The starting design is a nanobody (VHH) that has no reliably modelled position on its target, a DUF2958 domain-containing protein from Mucilaginibacter (possibly just one domain of it). All structures and effects described here are computed predictions, plausible but untested by experiment.

Target sequence: MENKYPKLFTDEQFSKLIENGSDNSFEKDYPPVVKLFMTNTLCTWLISELDPGYPEIAFGLCDLGMGFPEMGSVSIQKLLDAEDFWRCIKRDNFFEGNYPLSVYAYAARRDEAITENETALKNAAKALKL

Starting nanobody: QVQLVESGGGLVQPGGRLRLSCAASGFSFARYIMQWYRQSPGTERELVAAIPGSWFSADYGDSVKGRFTISRDNAKTTVYLEMNSLKPEDTATYYCSAFYSGQEYWGRGTQVTVSS

In silico complex, binder last:
């Protein structure tokens, strides 16, 4: 499948996101593959899956900077359509998703924002018995 | 087993309001785009509203914009449709649907009738 969003995902990341989205198991819980953010805002997304039939639809953890990070689906195209000259969607090239998305969601709920703090993530993993 | 169960339909006068609910189970609710469709006899099923998970970019059909509001509660695995300023042309069977990753589920529908 050709990478529909090469400015946001590398070809390897895009392929991994599609692979994760192709798994139809009920209990899947993949690590986030990529971290996106919108410049000049507090908005951050940890994306773990793309819909293989509709690659503009992603699943991940969304933090709009309002204290209520939440897992859910999001349209990548709608994120890009929301851009203006101040606020652009970019990839964090230093991000590594070392825990399942549920662990990031648990820690983010407790911290009221997405966190990459290793202690917070380890505590979240222990609480989820992962 | 996937279930989508709509409720809240009924008979209402023009200008009235109704609130539809769709209780969902048997799938990873947060992943799915939740939607309301409607269909009158002899017509094609038409999109009324759609809501993704944590991104609040809800979409509406042109004929219902400003009158209908879709919302969801992921903790209760429930999607809602608030219908205001109802018109006779809103009379239809309203269906809840869920879509993600090539998987599409439908409820059995609930009837909304707008008549004097």
């Amino acid at each position: 499948m050709e990478n529909k969003y090469p400015k946001l995902f590398t070809d390897e990341q895009f392929s991994k996101l599609i692979e994760n989205g192709s798994d139809n198991s009920f209990e899947k819980d993949y690590p986030p593959v990529v971290k996106l953010f919108m410049t000049n805002t507090l908005c951050t997304w940890l994306i773990s899956e793309l819909d293989p039939g509709y690659p503009e639809i992603a699943f991940g953890l969304c933090d709009l900077g309002m204290g209520f990070p939440e897992m859910g689906s999001v349209s990548i195209q709608k994120l890009l359509d929301a851009e203006d000259f101040w606020r652009c969607i970019k990839r964090d090239n230093f991000f590594e998703g070392n825990y399942p998305l549920s662990v990031y969601a648990y820690a983010a709920r407790r911290d009221e924002a997405i966190t990459e703090n290793e202690t917070a993530l380890k505590n979240a993993a222990k609480a989820l018995k992962l | 087993q996937v279930q989508l169960v709509e409720s809240g339909g009924g008979l209402v006068q023009p200008g009235g309001r109704l609130r539809l609910s769709c209780a969902a189970s048997g799938f990873s609710f947060a992943r799915y785009i939740m939607q309301w469709y409607r269909q009158s006899p002899g017509t094609e099923r038409e999109l009324v509203a759609a809501i993704p998970g944590s991104w609040f970019s809800a979409d509406y059909g042109d004929s219902v914009k400003g009158r209908f509001t879709i919302s969801r509660d992921n903790a209760k695995t429930t999607v809602y449709l608030e219908m205001n300023s109802l018109k006779p042309e809103d009379t239809a069977t309203y269906y809840c649907s869920a879509f993600y990753s090539g998987q599409e589920y439908w409820g059995r529908g609930t009837q909304v009738t707008v008549s004097s």

Numbering runs sequentially along each chain rather than by an antibody scheme. Residues belong to the binder unless marked as the target's. Each round is made from the running best and compared with it.

Problem: Round 1 makes the swaps I33->K/F99->L, in CDR1 and CDR3. What is their effect?

Solution: They are predicted to be neutral, and the starting design remains the running best. One swap adds a positive charge and the other trades a ring for an aliphatic chain, but the binder has no settled pose before or after.

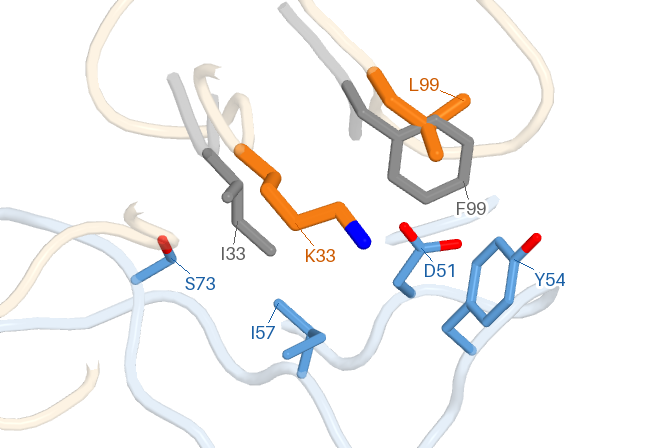
I33->K/F99->L near target D51, Y54, I57 and S73, with old side chains in gray, new ones in orange and target residues in blue. Throughout, dashed lines are the polar contacts of just the one model drawn; the text follows the consensus of the predictions, so the two can differ.

Problem: How does A30->Y/F56->I, in CDR1 and CDR2, fare in round 2?

Solution: The variant is expected to be a weaker binder and is dropped. CDR1 gains an aromatic ring and CDR2 loses one. With neither design placed reliably, contacts cannot explain the decline.

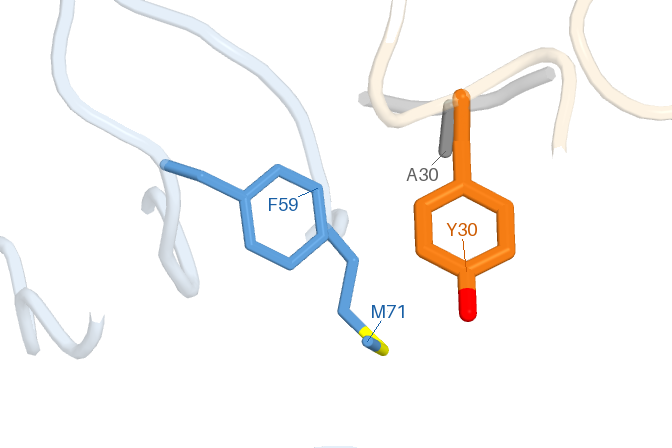
A30->Y beside target F59 and M71.

Problem: Round 3 tries S54->T/Y100->V, in CDR2 and CDR3. What follows?

Solution: This pair is predicted to be deleterious and is not kept. Both new residues are beta-branched, which can restrict a loop, but there is no dependable interface against which to check that idea.

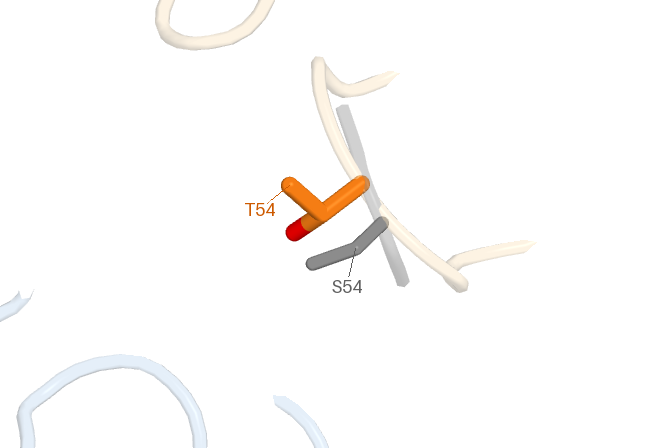
S54->T, with the earlier binder overlaid on the new pose and no target residue near enough to draw.

Problem: What does round 4 do with F27->Y/A30->H, both in CDR1?

Solution: A weaker binder is expected, so the starting design stays. The swaps add a hydroxyl at 27 and a polar ring at 30. The pose is still uncertain, leaving the cause unknown.

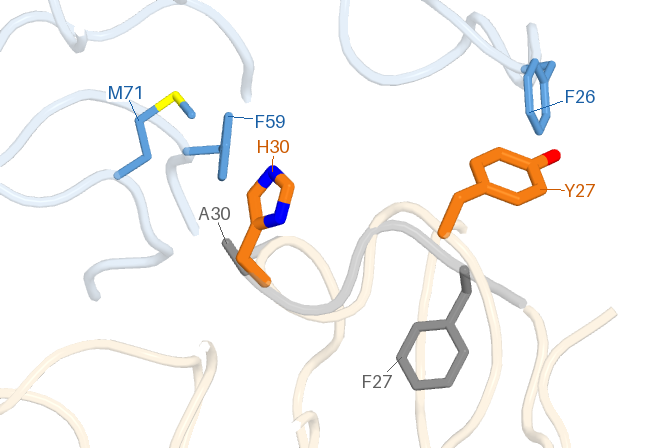
F27->Y/A30->H near target F26, F59 and M71.

Problem: Round 5 changes neighbours in CDR2, P52->L/G53->S. What is the result?

Solution: The change is predicted to be beneficial and becomes the running best. The binder now has a defined pose, in which L52 rests on the target's strand residues I57, S73, V74 and S75, while S53 grazes target S73. Leucine plausibly suits this partly hydrophobic surface, and replacing proline and glycine may also reshape the loop. The two contributions cannot be separated.

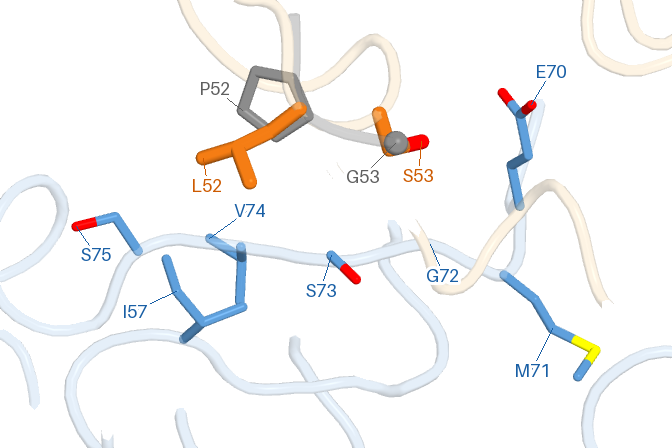
P52->L/G53->S beside target I57 and the stretch from E70 to S75.

Problem: In round 6, how does Y32->F/D59->G, in CDR1 and CDR2, compare?

Solution: It is predicted to be deleterious and is discarded. Y32 made only light contact with target S73, while D59 formed a salt bridge with K78 on a target helix. After the swaps the pose becomes uncertain again. Glycine cannot pair with lysine, which is a likely cause, although the lost tyrosine hydroxyl may matter too.

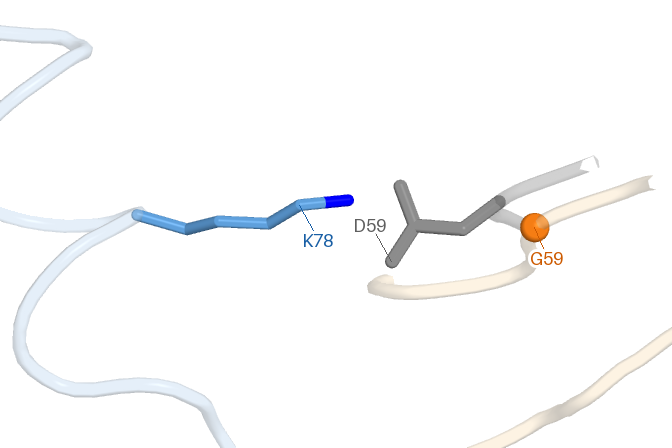
D59->G opposite target K78.

Problem: Round 7 introduces A30->L/Y100->R, in CDR1 and CDR3. What happens?

Solution: This design is expected to be a stronger binder and takes over as the running best. Like alanine, L30 hydrogen-bonds to target S73 through its backbone, and its longer side chain adds packing on target M71. Y100 had a hydrogen bond to target E49, whereas R100 bonds to the backbone of target G21, despite lying near the like charge of target K28.

Elsewhere, S28 meets target F26, I33 meets target Y54, and S53 bonds to the backbone of target S73. R31 loses hydrogen bonds to target K28 and S73, and W55 leaves target C62. The gain may reflect this wider adjustment as much as either swap.

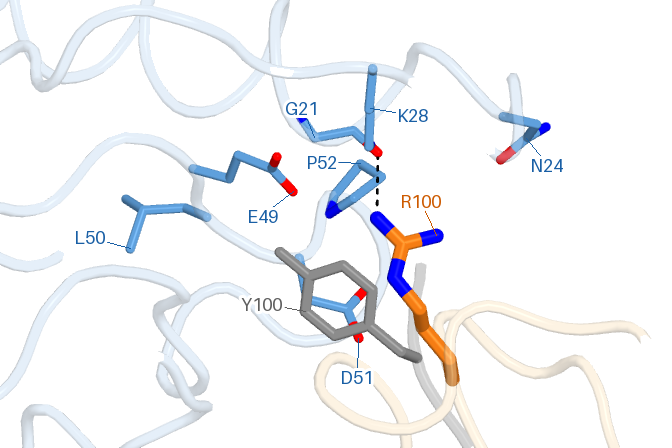
Y100->R among target G21, N24, K28, E49 and D51.

Problem: What comes of L30->Y/S53->A, in CDR1 and CDR2, in round 8?

Solution: The pair is predicted to be strongly deleterious and is set aside. Y30 lies against target F59, giving up leucine's contacts with target M71 and S73. A53 touches target G72 but has no hydroxyl to bond with the backbone of target S73. L52 also slips off target V74 and S75, and I33 off target Y54. Every variant with a ring at 30 has declined, suggesting a poor fit, though each carried a second swap.

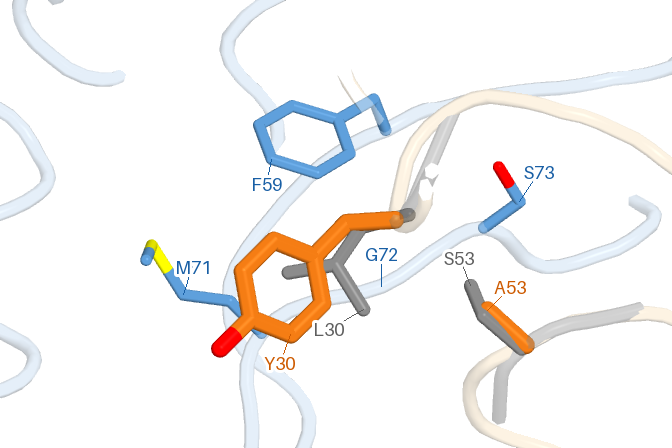
L30->Y/S53->A near target F59, M71, G72 and S73.

Problem: Round 9 tests L52->Y/S101->V, in CDR2 and CDR3. How does it do?

Solution: A much weaker binder is expected, and the running best stands. S101 hydrogen-bonded to target D51 and the backbone of target G53, and touched target P52. V101 only packs, against target G21, L50, D51 and I57. Y52 keeps most of leucine's partners but trades target S73 for K78.

The pose shifts, pulling S28 and L30 from their contacts, while R31, I33 and S57 find new ones. Extra bulk at 52 or lost polarity at 101 could be responsible.

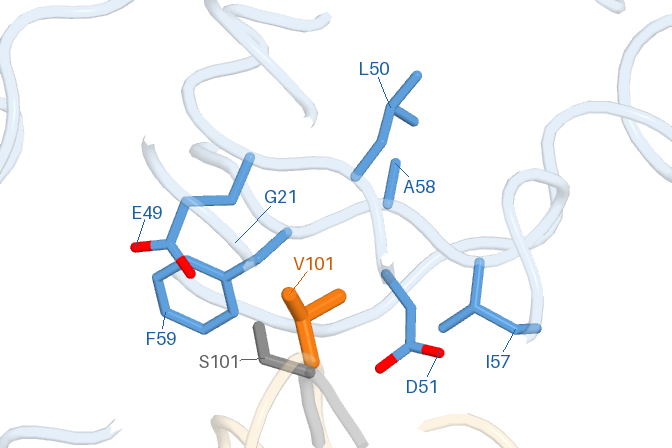
S101->V near target G21, L50, D51 and I57, with the earlier binder overlaid on the new pose.

Problem: What is the effect of round 10's CDR3 swaps, S101->N/G102->K?

Solution: They are predicted to be beneficial and are carried forward. N101 retains the backbone hydrogen bond to target D51 and the packing on target P52, though serine's other bonds disappear. G102 had no persistent partner, whereas K102 lies against target G53. Longer reach along this target loop may explain the gain, but neither swap is tested alone.

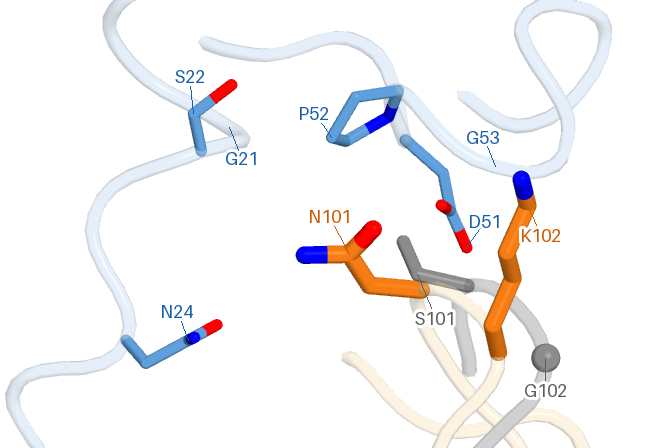
S101->N/G102->K beside target N24, D51, P52 and G53.

Problem: Round 11 applies R31->F/R100->F, in CDR1 and CDR3. What is the outcome?

Solution: The variant is expected to be a far weaker binder and is rejected. In the running best, both arginines form salt bridges with target E49. R31 also packs on target K28 and F59, and R100 hydrogen-bonds to target G21 and N24. Phenylalanine offers neither charge nor side-chain hydrogen bonds, which probably explains why no reliable pose remains.

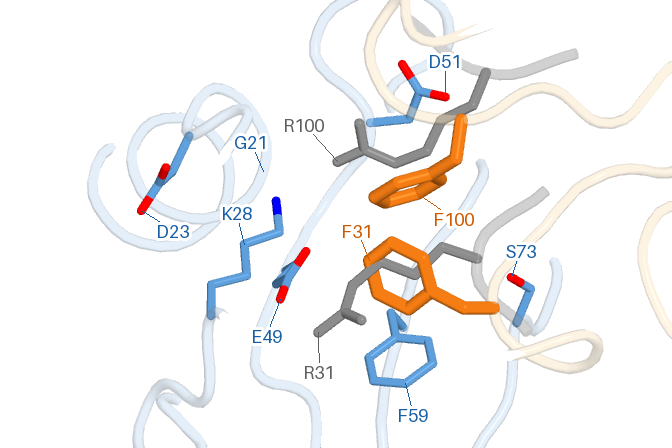
R31->F/R100->F near target G21, K28, E49 and F59.

Problem: How does I33->Y/L52->T, in CDR1 and CDR2, perform in round 12?

Solution: It is predicted to be highly deleterious, so nothing is kept. I33 packed on target Y54, but Y33 only skims it. T52 faces the same target strand residues as leucine but hardly reaches them. With round 9, this suggests that position 52 is sensitive to size in both directions.

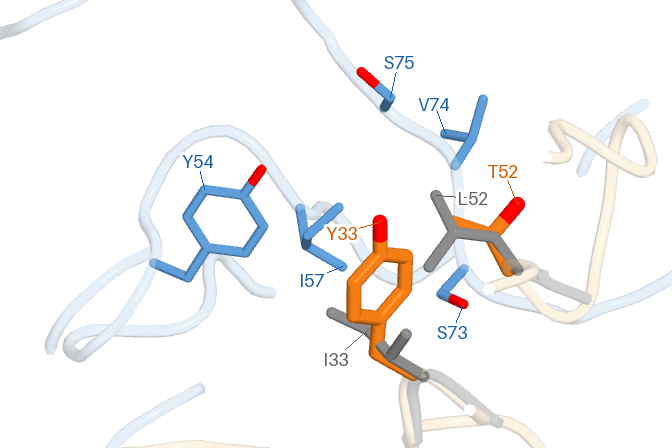
I33->Y/L52->T near target Y54, I57, S73, V74 and S75.

Problem: Round 13 combines S53->P/N101->S, in CDR2 and CDR3. What results?

Solution: Binding is expected to be much weaker, and the swaps are dropped. P53 presses on target G72 and S73 but cannot donate serine's hydrogen bond. R31 loses packing on target E49, and S54 on target G72. S101 keeps asparagine's contacts and adds a bond to target D51, so proline looks the likelier cause, although the pairing leaves this unproven.

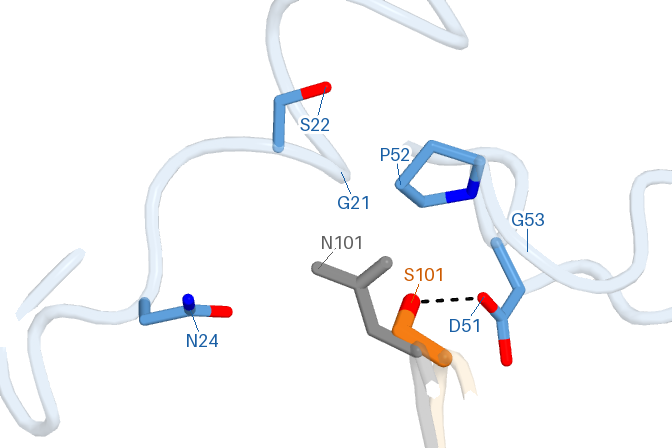
N101->S beside target N24, D51, P52 and G53.

Problem: In round 14, what does R31->Y/D59->Y, in CDR1 and CDR2, bring?

Solution: The pair is predicted to be strongly deleterious and is not retained. Y31 preserves the packing on target K28, E49 and F59, but a neutral hydrogen bond replaces the salt bridge to target E49. Y59 merely lies against target K78, where aspartate formed an ion pair. Since both sites stay in contact, the lost charges seem the best explanation.

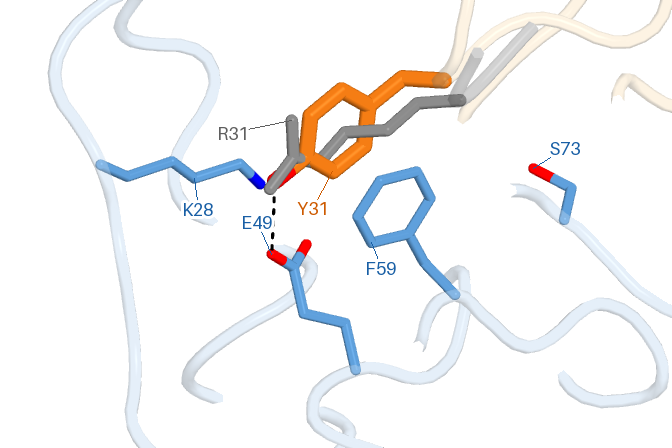
R31->Y among target K28, E49, F59 and S73.

Problem: Round 15 makes R100->Q/N101->S within CDR3. How does it compare?

Solution: A far weaker binder is expected, leaving the running best unchanged. The shorter, uncharged Q100 just brushes target D51, abandoning arginine's bonds to target G21, N24 and E49. S101 hydrogen-bonds to target D51 and G53 but leaves target P52. Losing arginine probably matters, though N101->S also appeared in round 13 and could contribute to both declines.

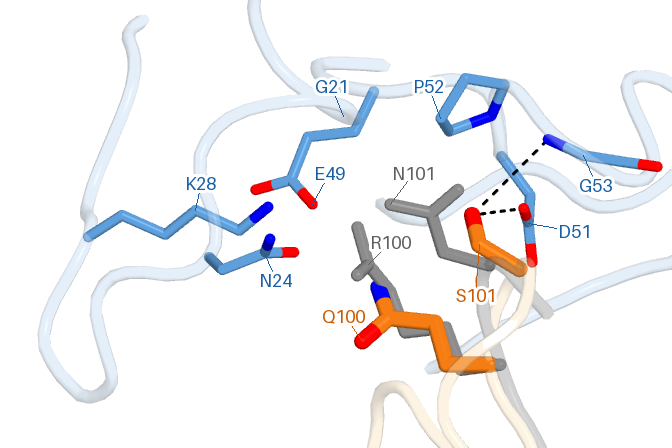
R100->Q/N101->S near target G21, N24, E49, D51 and G53.

Problem: Round 16 applies I33->K/F99->L, in CDR1 and CDR3, to the present running best. What happens?

Solution: The swaps are predicted to be beneficial and give a new running best. K33 gives up isoleucine's contact with target Y54 and has no lasting partner. L99 now packs on that ring, whereas F99 had no stable contact, and K102 joins it. R100 loses its salt bridge to target E49, so that bridge appears dispensable. The same pair was neutral in round 1, perhaps because it helps only once the binder has a settled pose.

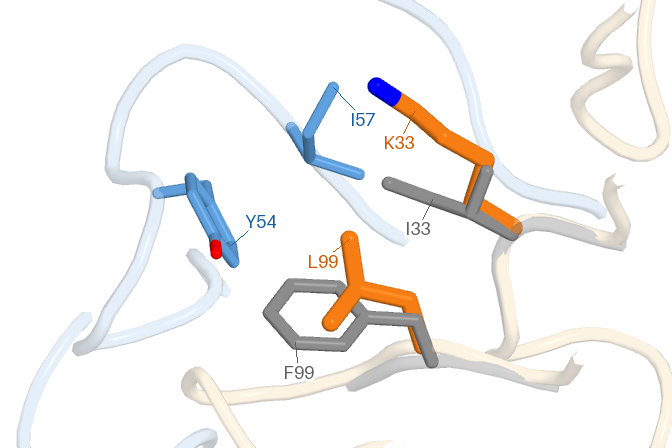
I33->K/F99->L beside target Y54 and I57.

Problem: What does S53->Y/K102->I, in CDR2 and CDR3, do in round 17?

Solution: It is predicted to be severely deleterious and is discarded. Y53 hydrogen-bonds to target E70 and packs along target E70, M71 and G72, but loses the bond to the backbone of target S73. I102 fails to keep lysine's contacts with target G53 and Y54. The new tyrosine contacts apparently cannot offset these losses.

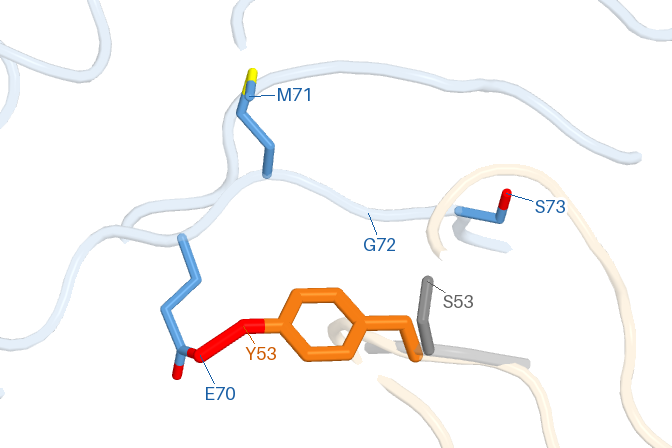
S53->Y alongside target E70, M71, G72 and S73.

The overall best is the round 16 design, carrying A30->L/I33->K/P52->L/G53->S/F99->L/Y100->R/S101->N/G102->K. It is expected to be a much stronger binder than the starting design, and its interface is modelled with confidence.

Final nanobody: QVQLVESGGGLVQPGGRLRLSCAASGFSFLRYKMQWYRQSPGTERELVAAILSSWFSADYGDSVKGRFTISRDNAKTTVYLEMNSLKPEDTATYYCSALRNKQEYWGRGTQVTVSS

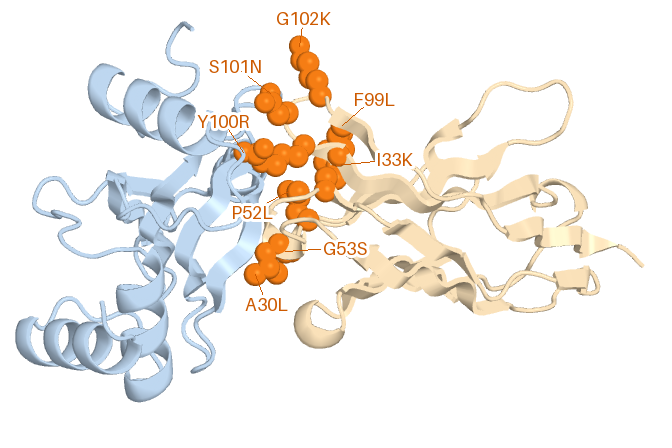
The whole final complex, with the target in pale blue, the binder in pale orange and side chains that differ from the start as orange spheres.

Because the swaps came in pairs, preferences at single positions are inferences. On the target's strands, the predictions favor medium-sized aliphatic side chains: L30 on target M71, and L52 on target I57 and S73 to S75. Target S73 is a focus of hydrogen bonding, engaging the small polar S53 and the backbones of L30 and S54. The unchanged W55 covers target W45 and L64.

The predictions also favor complementary charges, with R31 opposite target E49 and D59 opposite target K78, which the backbone of A58 also engages. CDR3 holds the target's loops: L99 and the long chain of K102 pack on target Y54, the polar N101 follows target D51 to G53, and R100 reaches out to hydrogen-bond with target G21 and N24. Both arginines appear to tolerate nearby target K28.

The choices to avoid, as far as the predictions show, are aromatic rings at 30, tyrosine or threonine at 52, replacing serine at 53, uncharged residues at 31, 59 or 100, and branched hydrophobic side chains at 101 or 102.